Mutations in a minibinder against Pseudomonas renalase

Target sequence: MTVPIAIIGTGIAGLSAARALQDAGHAVHLFDKSRGSGGRMSSKRSDAVALDMGAQYFTARDRRFVNEVQRWQSNGWAEQWKPQLYNFKSGQLTPSPDEQIRWVGTPRMSAITRALLDDLPVEFGCRITEVFQGTQHWNLLDADGGNHGPFSHVIIATPAPQATALLAAAPKLASAAAGVKMDPTWAIALAFDKPLDTPMEGCFVQDSPLDWLARNRSKPGRDTTLDTWVLHATSAWSKAHLDLPKEAVIEHLHGAFAELLHSAMPAPSFSWRTVGSTRAHRAAMNSACWPTPTWACSSVVTGASPAGWKVPG

Starting binder, 65 residues: MDDDDEKELGIVLVFDKNGKLKAILLADIYEDKKGRVIKIIVIDSENGKKTIDIKDYKIKIIYIQ

This is the structural model for those sequences.
Amino acid sequence: MTVPIAIIGTGIAGLSAARALQDAGHAVHLFDKSRGSGGRMSSKRSDAVALDMGAQYFTARDRRFVNEVQRWQSNGWAEQWKPQLYNFKSGQLTPSPDEQIRWVGTPRMSAITRALLDDLPVEFGCRITEVFQGTQHWNLLDADGGNHGPFSHVIIATPAPQATALLAAAPKLASAAAGVKMDPTWAIALAFDKPLDTPMEGCFVQDSPLDWLARNRSKPGRDTTLDTWVLHATSAWSKAHLDLPKEAVIEHLHGAFAELLHSAMPAPSFSWRTVGSTRAHRAAMNSACWPTPTWACSSVVTGASPAGWKVPG
Amino acid sequence: MDDDDEKELGIVLVFDKNGKLKAILLADIYEDKKGRVIKIIVIDSENGKKTIDIKDYKIKIIYIQ
Repeated sequence: MTVPIAIIGTGIAGLSAARALQDAGHAVHLFDKSRGSGGRMSSKRSDAVALDMGAQYFTARDRRFVNEVQRWQSNGWAEQWKPQLYNFKSGQLTPSPDEQIRWVGTPRMSAITRALLDDLPVEFGCRITEVFQGTQHWNLLDADGGNHGPFSHVIIATPAPQATALLAAAPKLASAAAGVKMDPTWAIALAFDKPLDTPMEGCFVQDSPLDWLARNRSKPGRDTTLDTWVLHATSAWSKAHLDLPKEAVIEHLHGAFAELLHSAMPAPSFSWRTVGSTRAHRAAMNSACWPTPTWACSSVVTGASPAGWKVPG
Repeated sequence: MDDDDEKELGIVLVFDKNGKLKAILLADIYEDKKGRVIKIIVIDSENGKKTIDIKDYKIKIIYIQ
């Protein structure tokens, strides 16, 4: 029996690696600093509203990945999302249907990662702070001083800034991780007691503080008690407004949404407030929309060698 | 639009014909318009980027972007 392979982070990239290794007969051990959230965003106030604040959908091109997504569908963890799509540019909101197949997790995006976690040996609530090597193996230190190992390989599937910090033993990989550009994106959710009077269910937005918006109830399996919308700001707007309080961000983006609809009012019932926002990396809206660049850190210390990999020649 | 410049960062799991793991690699993955992998450039912790010969191996690619 070989020693297990360590995987730091339980986002979709980490879980996909773990499954591939386990299916090939290799032992894995996963670590995540979160307490059982499965890499989800997370506020307790997100019960009906905030779970889809980051990635809005994903696509699949590779045949092996298409087969995997279809397996998720047959198990009830994913479903096609067929929104009535619009474009907004130059003050005009116009229908923009396309032929792109879009997938979402059901009843929430996190359903996929929670299902993939089943039976994997994960140590939650364990923040790894250092990756270091022994003679022919790797060890991990956690924030509480715990030592984990030995491991034959380490996969770091955390966001690029966290991965860069863990890559001290592999400077070339640290440089690759540090070179990943992280574009901030404000996201908010707005919930309305009465459905907004619009056929729109998704919109690619130009010439606005908004970049994208989606109607949560148009996705399969979502709670429809409220008409909830998720709004993403552009990267440029988000960078310019990183220091705004959450309430001011919500106010700005709500105003942009109202302007986009040309409604005398999307009457935000003023009893309708406002759901949290996250600074998210730009949501990928095409073939690479899942996962976001925050997963680039999967790119890290993988070998038993202190100096990195040597491919037999 | 720029598919000739499209590269994706990924983890490449390399298995021999018996299913034994031989390598876990960080790489830039290049695909054609049909989604087929046409080139893999490994980011080596010692030597920077290099192209690998994978003809005797099975690979699994985990995209991270």

The site on renalase included a largely hydrophobic helix running through Ala13, Ala17 and Leu21, the strand residues His153 and Ile155, a charged stretch from Arg61 to Arg64, and loops near the end of the chain. All structures and outcomes here were computed by a predictive model, not measured, and real binding may differ. Each variant was made from, and compared with, the best design so far, called the incumbent.

With L9I/I62S in place, the binder was predicted to bind worse. Binder Leu9 had rested against target Val180, and binder Ile62 against target Ala13 and Ala17. The variant could not be placed reliably. A small, polar serine may have covered the alanines poorly, though L9I could also have contributed.

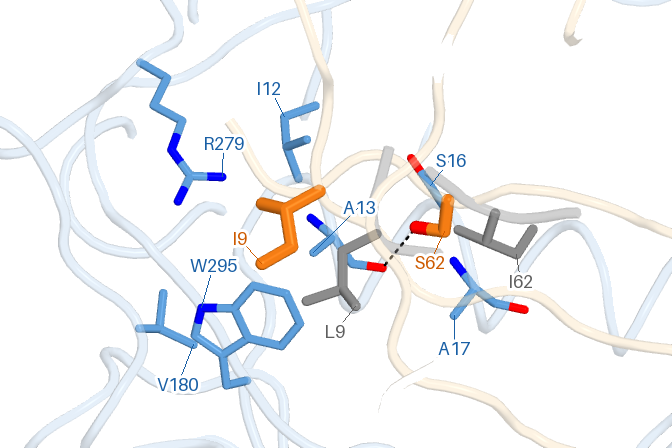
I62S and L9I near target Ala13, Ala17 and Val180, with old side chains gray, new ones orange and target residues blue. Each close-up shows one of several predicted models, with close polar atoms joined by dashes; the text goes by what most predictions agree on, which may be fewer bonds.

I11H/G19Q made the modelled binding weaker. Binder Ile11 had grazed target Ile155, and binder Gly19 had made a backbone hydrogen bond to target His26. No dependable pose emerged. Histidine may have been too polar for that spot, or the loop may have needed glycine's flexibility.

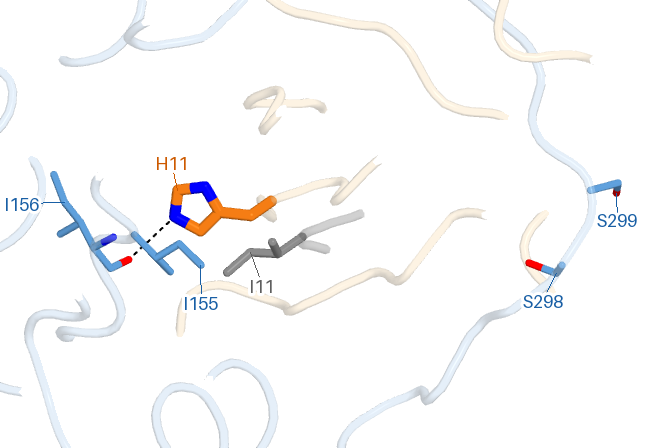
I11H with target Ile155, Ile156, Ser298 and Ser299.

E31I/Q65I appeared to improve predicted binding greatly. Binder residue 31 traded a salt bridge with target Arg61 for a backbone hydrogen bond to it and packing against Arg61 and Asp62. Binder Gln65 had only brushed target Trp290, whereas Ile65 lay against target Ile12. The pose shifted, binder Asp4 and Glu6 engaged target Arg61, and binder Gly35 bonded to the backbone of target Arg63, while binder Ile43 left target Ala176. Added nonpolar contact, including with the carbon stem of the arginine, probably helped. This variant became the incumbent.

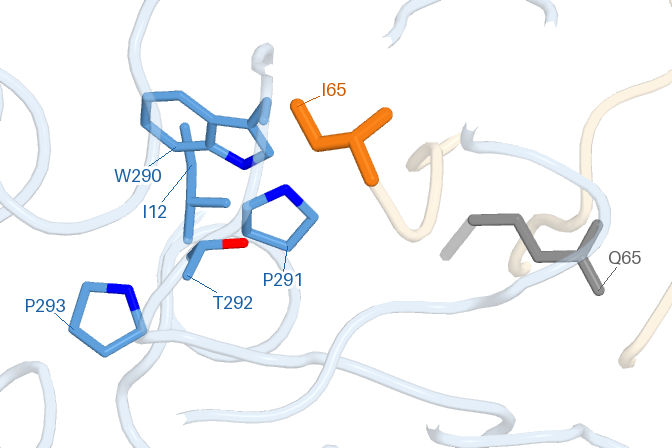
Q65I with target Ile12, Trp290 and Pro291.

E6R/L21P/A23S/K50L was evaluated next, and the computed call was strongly unfavorable. Binder Glu6 had formed a salt bridge with target Arg61, and binder Leu21 had touched target Leu21, His26 and His153, with a backbone hydrogen bond to His26. Binder Ala23 and Lys50 had no lasting contacts. The model found no convincing arrangement, perhaps because arginine repelled Arg61 or proline distorted the loop.

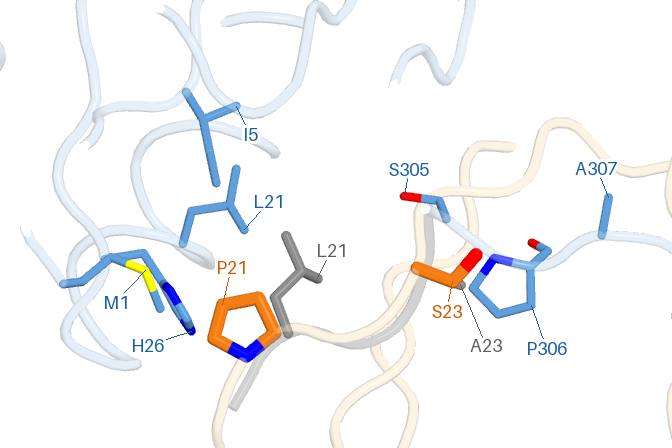
L21P and A23S laid onto the earlier design's pose, near target Ile5, Leu21 and His26.

With D5E/I11A, the binder was expected to bind much worse. Binder Asp5 had lightly touched target Arg61, and binder Ile11 target Ile155 and Ser299. Neither replacement kept a contact, the pose moved, and binder Asp4 lost its hydrogen bond to target Arg61. Such light contacts hardly explained so large a drop, so Ile11 may also have supported the binder's own fold.

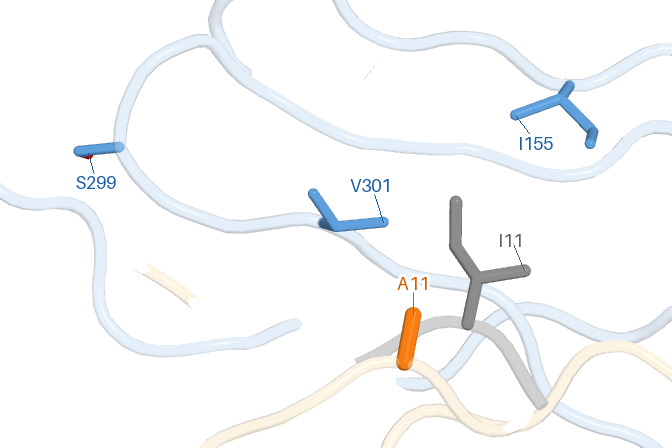
I11A with target Ile155, Ser299 and Val301.

R36N/I64G made the binder bind better in the model. Binder Arg36 had pressed against target Arg63, putting like charges together, while neutral Asn36 only skimmed it. Binder residue 64 made faint contacts both before and after, but the pose shifted and neighboring Ile65 settled onto target Ala13. Relief of repulsion and a more flexible chain end were both plausible causes. The pair was carried forward.

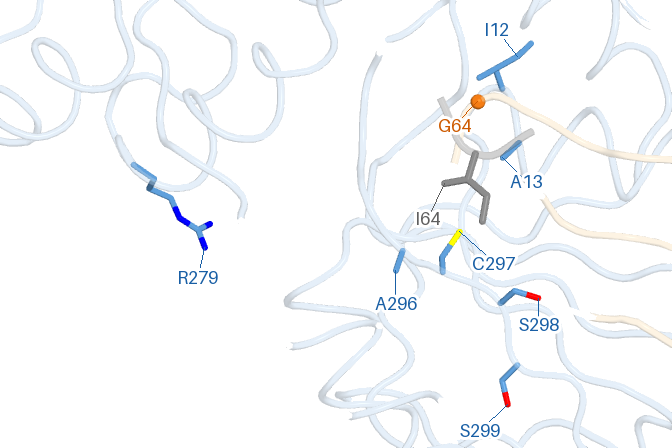
I64G with target Ile12, Ala13, Arg279 and Cys297.

E8Q/I31Q/E46L/K50E appeared to impair modelled binding severely. Binder Gln31 kept the contact with target Asp62 but not the one Ile31 had made with Arg61. Binder Leu46 lacked the backbone hydrogen bond Glu46 had made to target Lys172, and Glu50 gave up the contact of Lys50 with target Val311. Binder residue 8 stayed clear of the target. In the altered pose, binder Tyr57 also left target Trp309, and a new contact between binder Asp44 and target Leu173 evidently did not compensate.

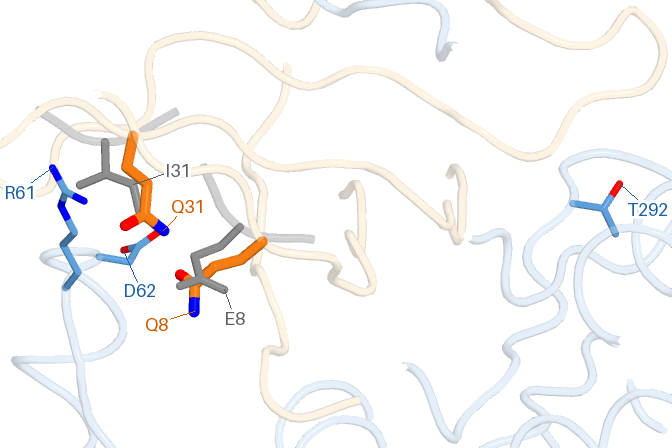
I31Q and E8Q with target Arg61, Asp62 and Thr292.

For K22P/E46P, the predicted effect on binding was roughly neutral. Binder Lys22 had grazed target Pro306, whereas Pro22 lay against target Trp309. Binder Pro46 lost the hydrogen bond to target Lys172, binder Lys50 left target Val311, and binder Leu21 moved its backbone hydrogen bond from target His26 to His153. Gains and losses may have cancelled, and the incumbent stayed.

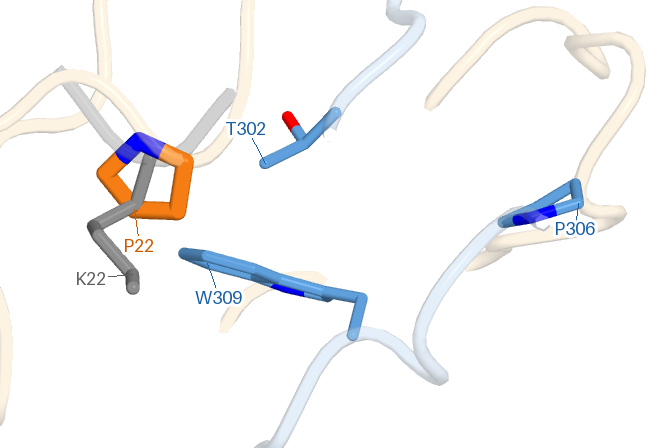
K22P with target Thr302, Pro306 and Trp309.

With D3E/E8N/L13I/K22P in place, the binder was predicted to bind better. This time binder Pro22 nestled against target Ile5, His26 and His153, with a backbone hydrogen bond to His153. Binder Ile13 touched target Leu21 as Leu13 had, Asn8 brushed target Ser287 and Ala288, and residue 3 stayed away from the target. Binder Ile24 gained target Ile5 and Leu21, while binder Phe15 and Leu21 left target Leu21 and binder Gly19 lost its bond to target His26. The repacked patch may have fitted better, but no one mutation could be credited. The variant became the incumbent.

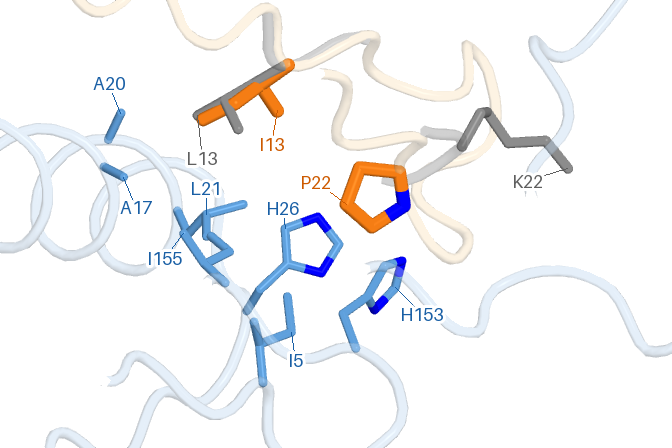
K22P and L13I with target Ile5, Leu21, His26 and His153.

D2S/I59L left the computed binding about the same. Binder residue 2 had no lasting contact in either form, and Leu59 skimmed target Arg64 just as Ile59 had. Both positions seemed peripheral, and neither mutation was kept.

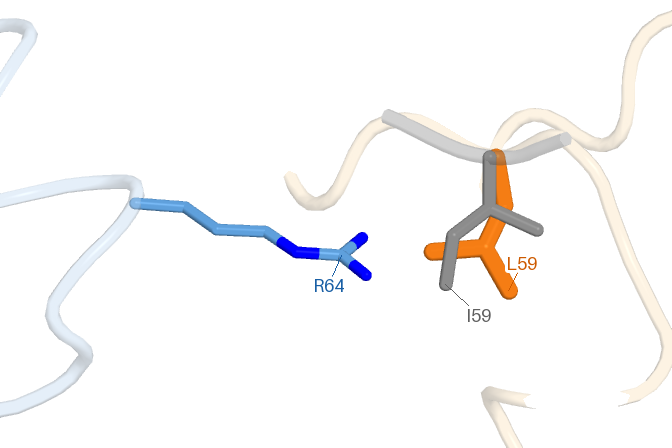
I59L beside target Arg64.

E46Y/G64R appeared to weaken predicted binding sharply. In the incumbent, binder Glu46 formed a salt bridge with target Lys310, which Tyr46 exchanged for contact with target Gly308. Binder Gly64 had sat close to target Ile12, Ala13, Ala288 and Trp290, whereas Arg64 only grazed target Thr294. The pose shifted, and binder Ile65 moved from target Ala13 to Ile12 and Phe58. Arginine's bulk may have displaced the chain end, and the lost charge pair may have added to the cost.

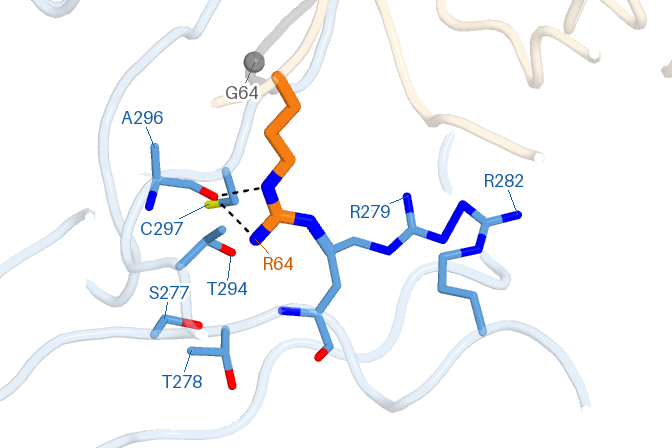
G64R with target Arg279, Arg282 and Thr294.

I31G/D32W/G35Y/E46F was assessed, and the model's call was strongly unfavorable. Binder Ile31 had held target Arg61 and Asp62, binder Asp32 had brushed Arg61, binder Gly35 had bonded to the backbone of target Arg63, and binder Glu46 had paired with target Lys310. No trustworthy pose remained. Stripping the side chain from position 31 and crowding the adjoining loop with aromatic rings could each have disrupted the fit.

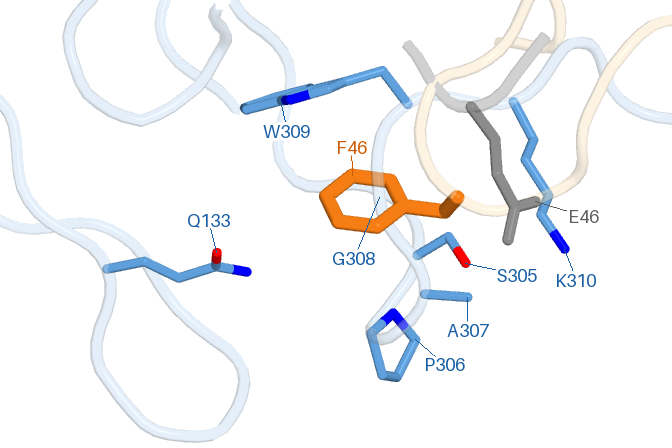
E46F laid onto the earlier design's pose, near target Gly308, Trp309 and Lys310.

With I24L/Y57M, the binder was expected to bind far worse. Binder Leu24 still reached target His153 and Ile155, but not Ile5 and Leu21, which Ile24 had also covered. Binder Met57 had no hydroxyl to replace the hydrogen bond from Tyr57 to the backbone of target Pro312. Either loss could have mattered, and isoleucine also generally suits a strand better than leucine.

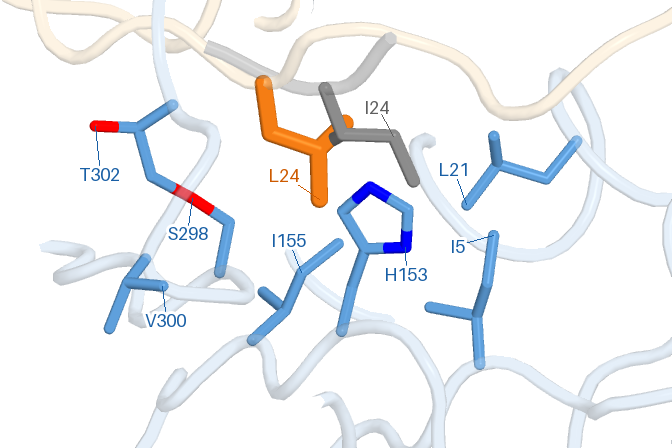
I24L with target Ile5, Leu21, His153 and Ile155.

L9M/P22S made little difference to modelled binding. Binder Met9 lost the faint contact of Leu9 with target Arg279. Binder Ser22 gave up the proline's contacts with target Ile5, His26 and His153 and only grazed Pro312. Binder Leu21, however, moved onto target Ile5 and Leu21, and binder Ile11 onto target Ala296, which may have compensated. The incumbent was retained.

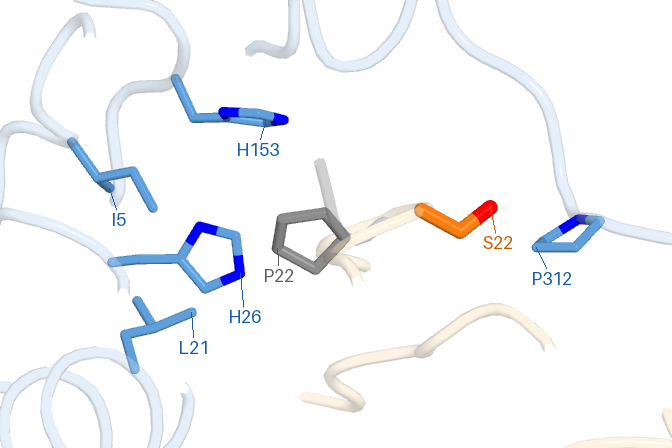
P22S with target Ile5, His26, His153 and Pro312.

I31F/I54D appeared to impair computed binding greatly. Binder Phe31 only brushed target Asp62 and lost the hold Ile31 had on Arg61. Binder Asp54 formed a salt bridge with target Arg64, where Ile54 had made nonpolar contact. The pose shifted, binder Asp4 and Glu6 lost contacts with target Arg61, and binder Lys34 lost its hydrogen bond to target Arg63. The ring may have fitted poorly, and the new salt bridge did not rescue the variant.

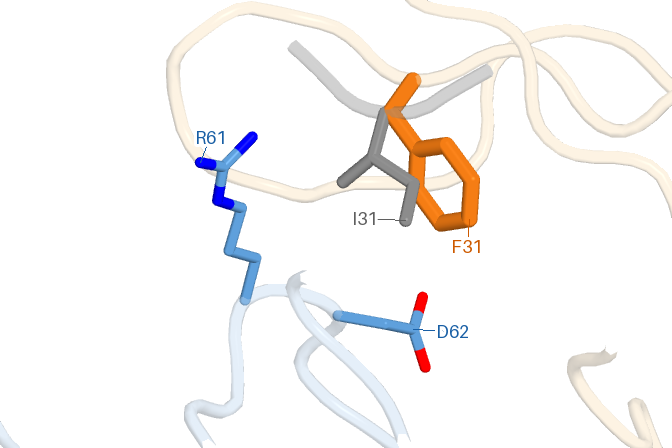
I31F with target Arg61 and Asp62.

For I11Q/N47L/I62P/I65M, the predicted effect was strongly unfavorable. Binder Ile62 had lain along target Ala13, Ser16 and Ala17, and binder Ile65 against Ala13. Binder Ile11 and Asn47 had lightly touched target Ile155 and Lys172, respectively. The complex could not be modelled with confidence. Proline may have broken the strand at position 62, though the other mutations could share the blame.

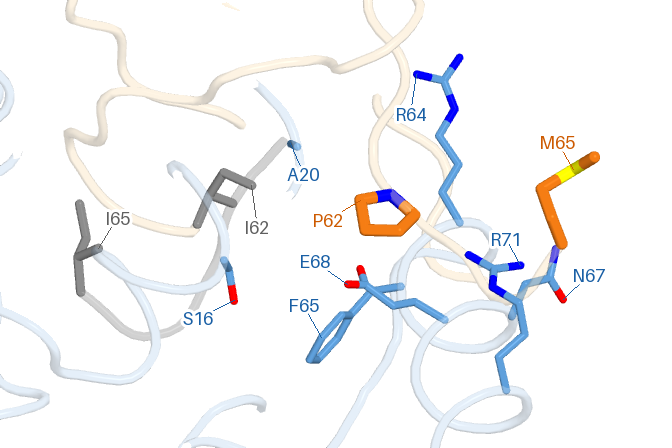
I62P and I65M laid onto the earlier design's pose, near target Ser16, Ala20, Phe65 and Glu68.

The best design overall carried D3E/E8N/L13I/K22P/E31I/R36N/I64G/Q65I. It was predicted to bind far better than the start, with a confidently modelled interface.

Final binder: MDEDDEKNLGIVIVFDKNGKLPAILLADIYIDKKGNVIKIIVIDSENGKKTIDIKDYKIKIIYGI

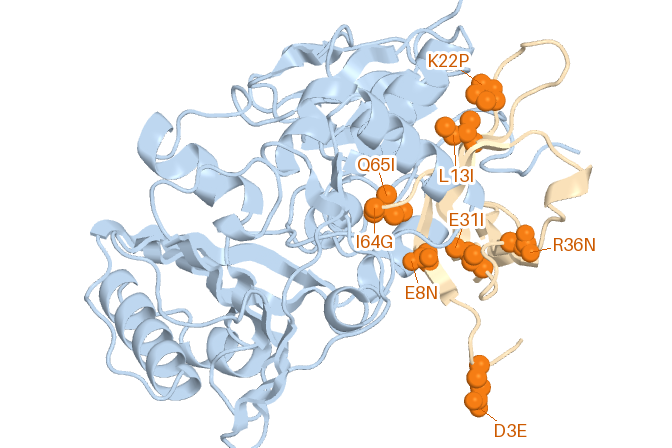
The final complex, with the target pale blue, the binder pale orange and side chains that differ from the start as orange spheres.

Because every variant combined mutations, the preferences at single positions remained inferences. The predictions favored branched hydrophobic side chains at the main contacts: binder Ile31 against target Arg61 and Asp62, binder Ile62 and Ile65 on the helix around target Ala13, and binder Ile24 across target Ile5, Leu21, His153 and Ile155. Around these, they favored an acidic residue at binder position 6 for target Arg61, a tyrosine at 57 for the backbone of target Pro312, glycine at 35 and 64, and a neutral side chain at 36 beside target Arg63. Binder Glu46 paired with target Lys310 and binder Pro22 fitted against target His153, although each was replaced in one variant with little predicted cost.

The predictions argued against positive charge facing target Arg61 or Arg63, bulk at binder position 64, glutamine, glycine or phenylalanine at 31, and serine or proline at 62. They also favored keeping binder Ile11, since every variant that replaced it fared worse despite its slight contact with the target.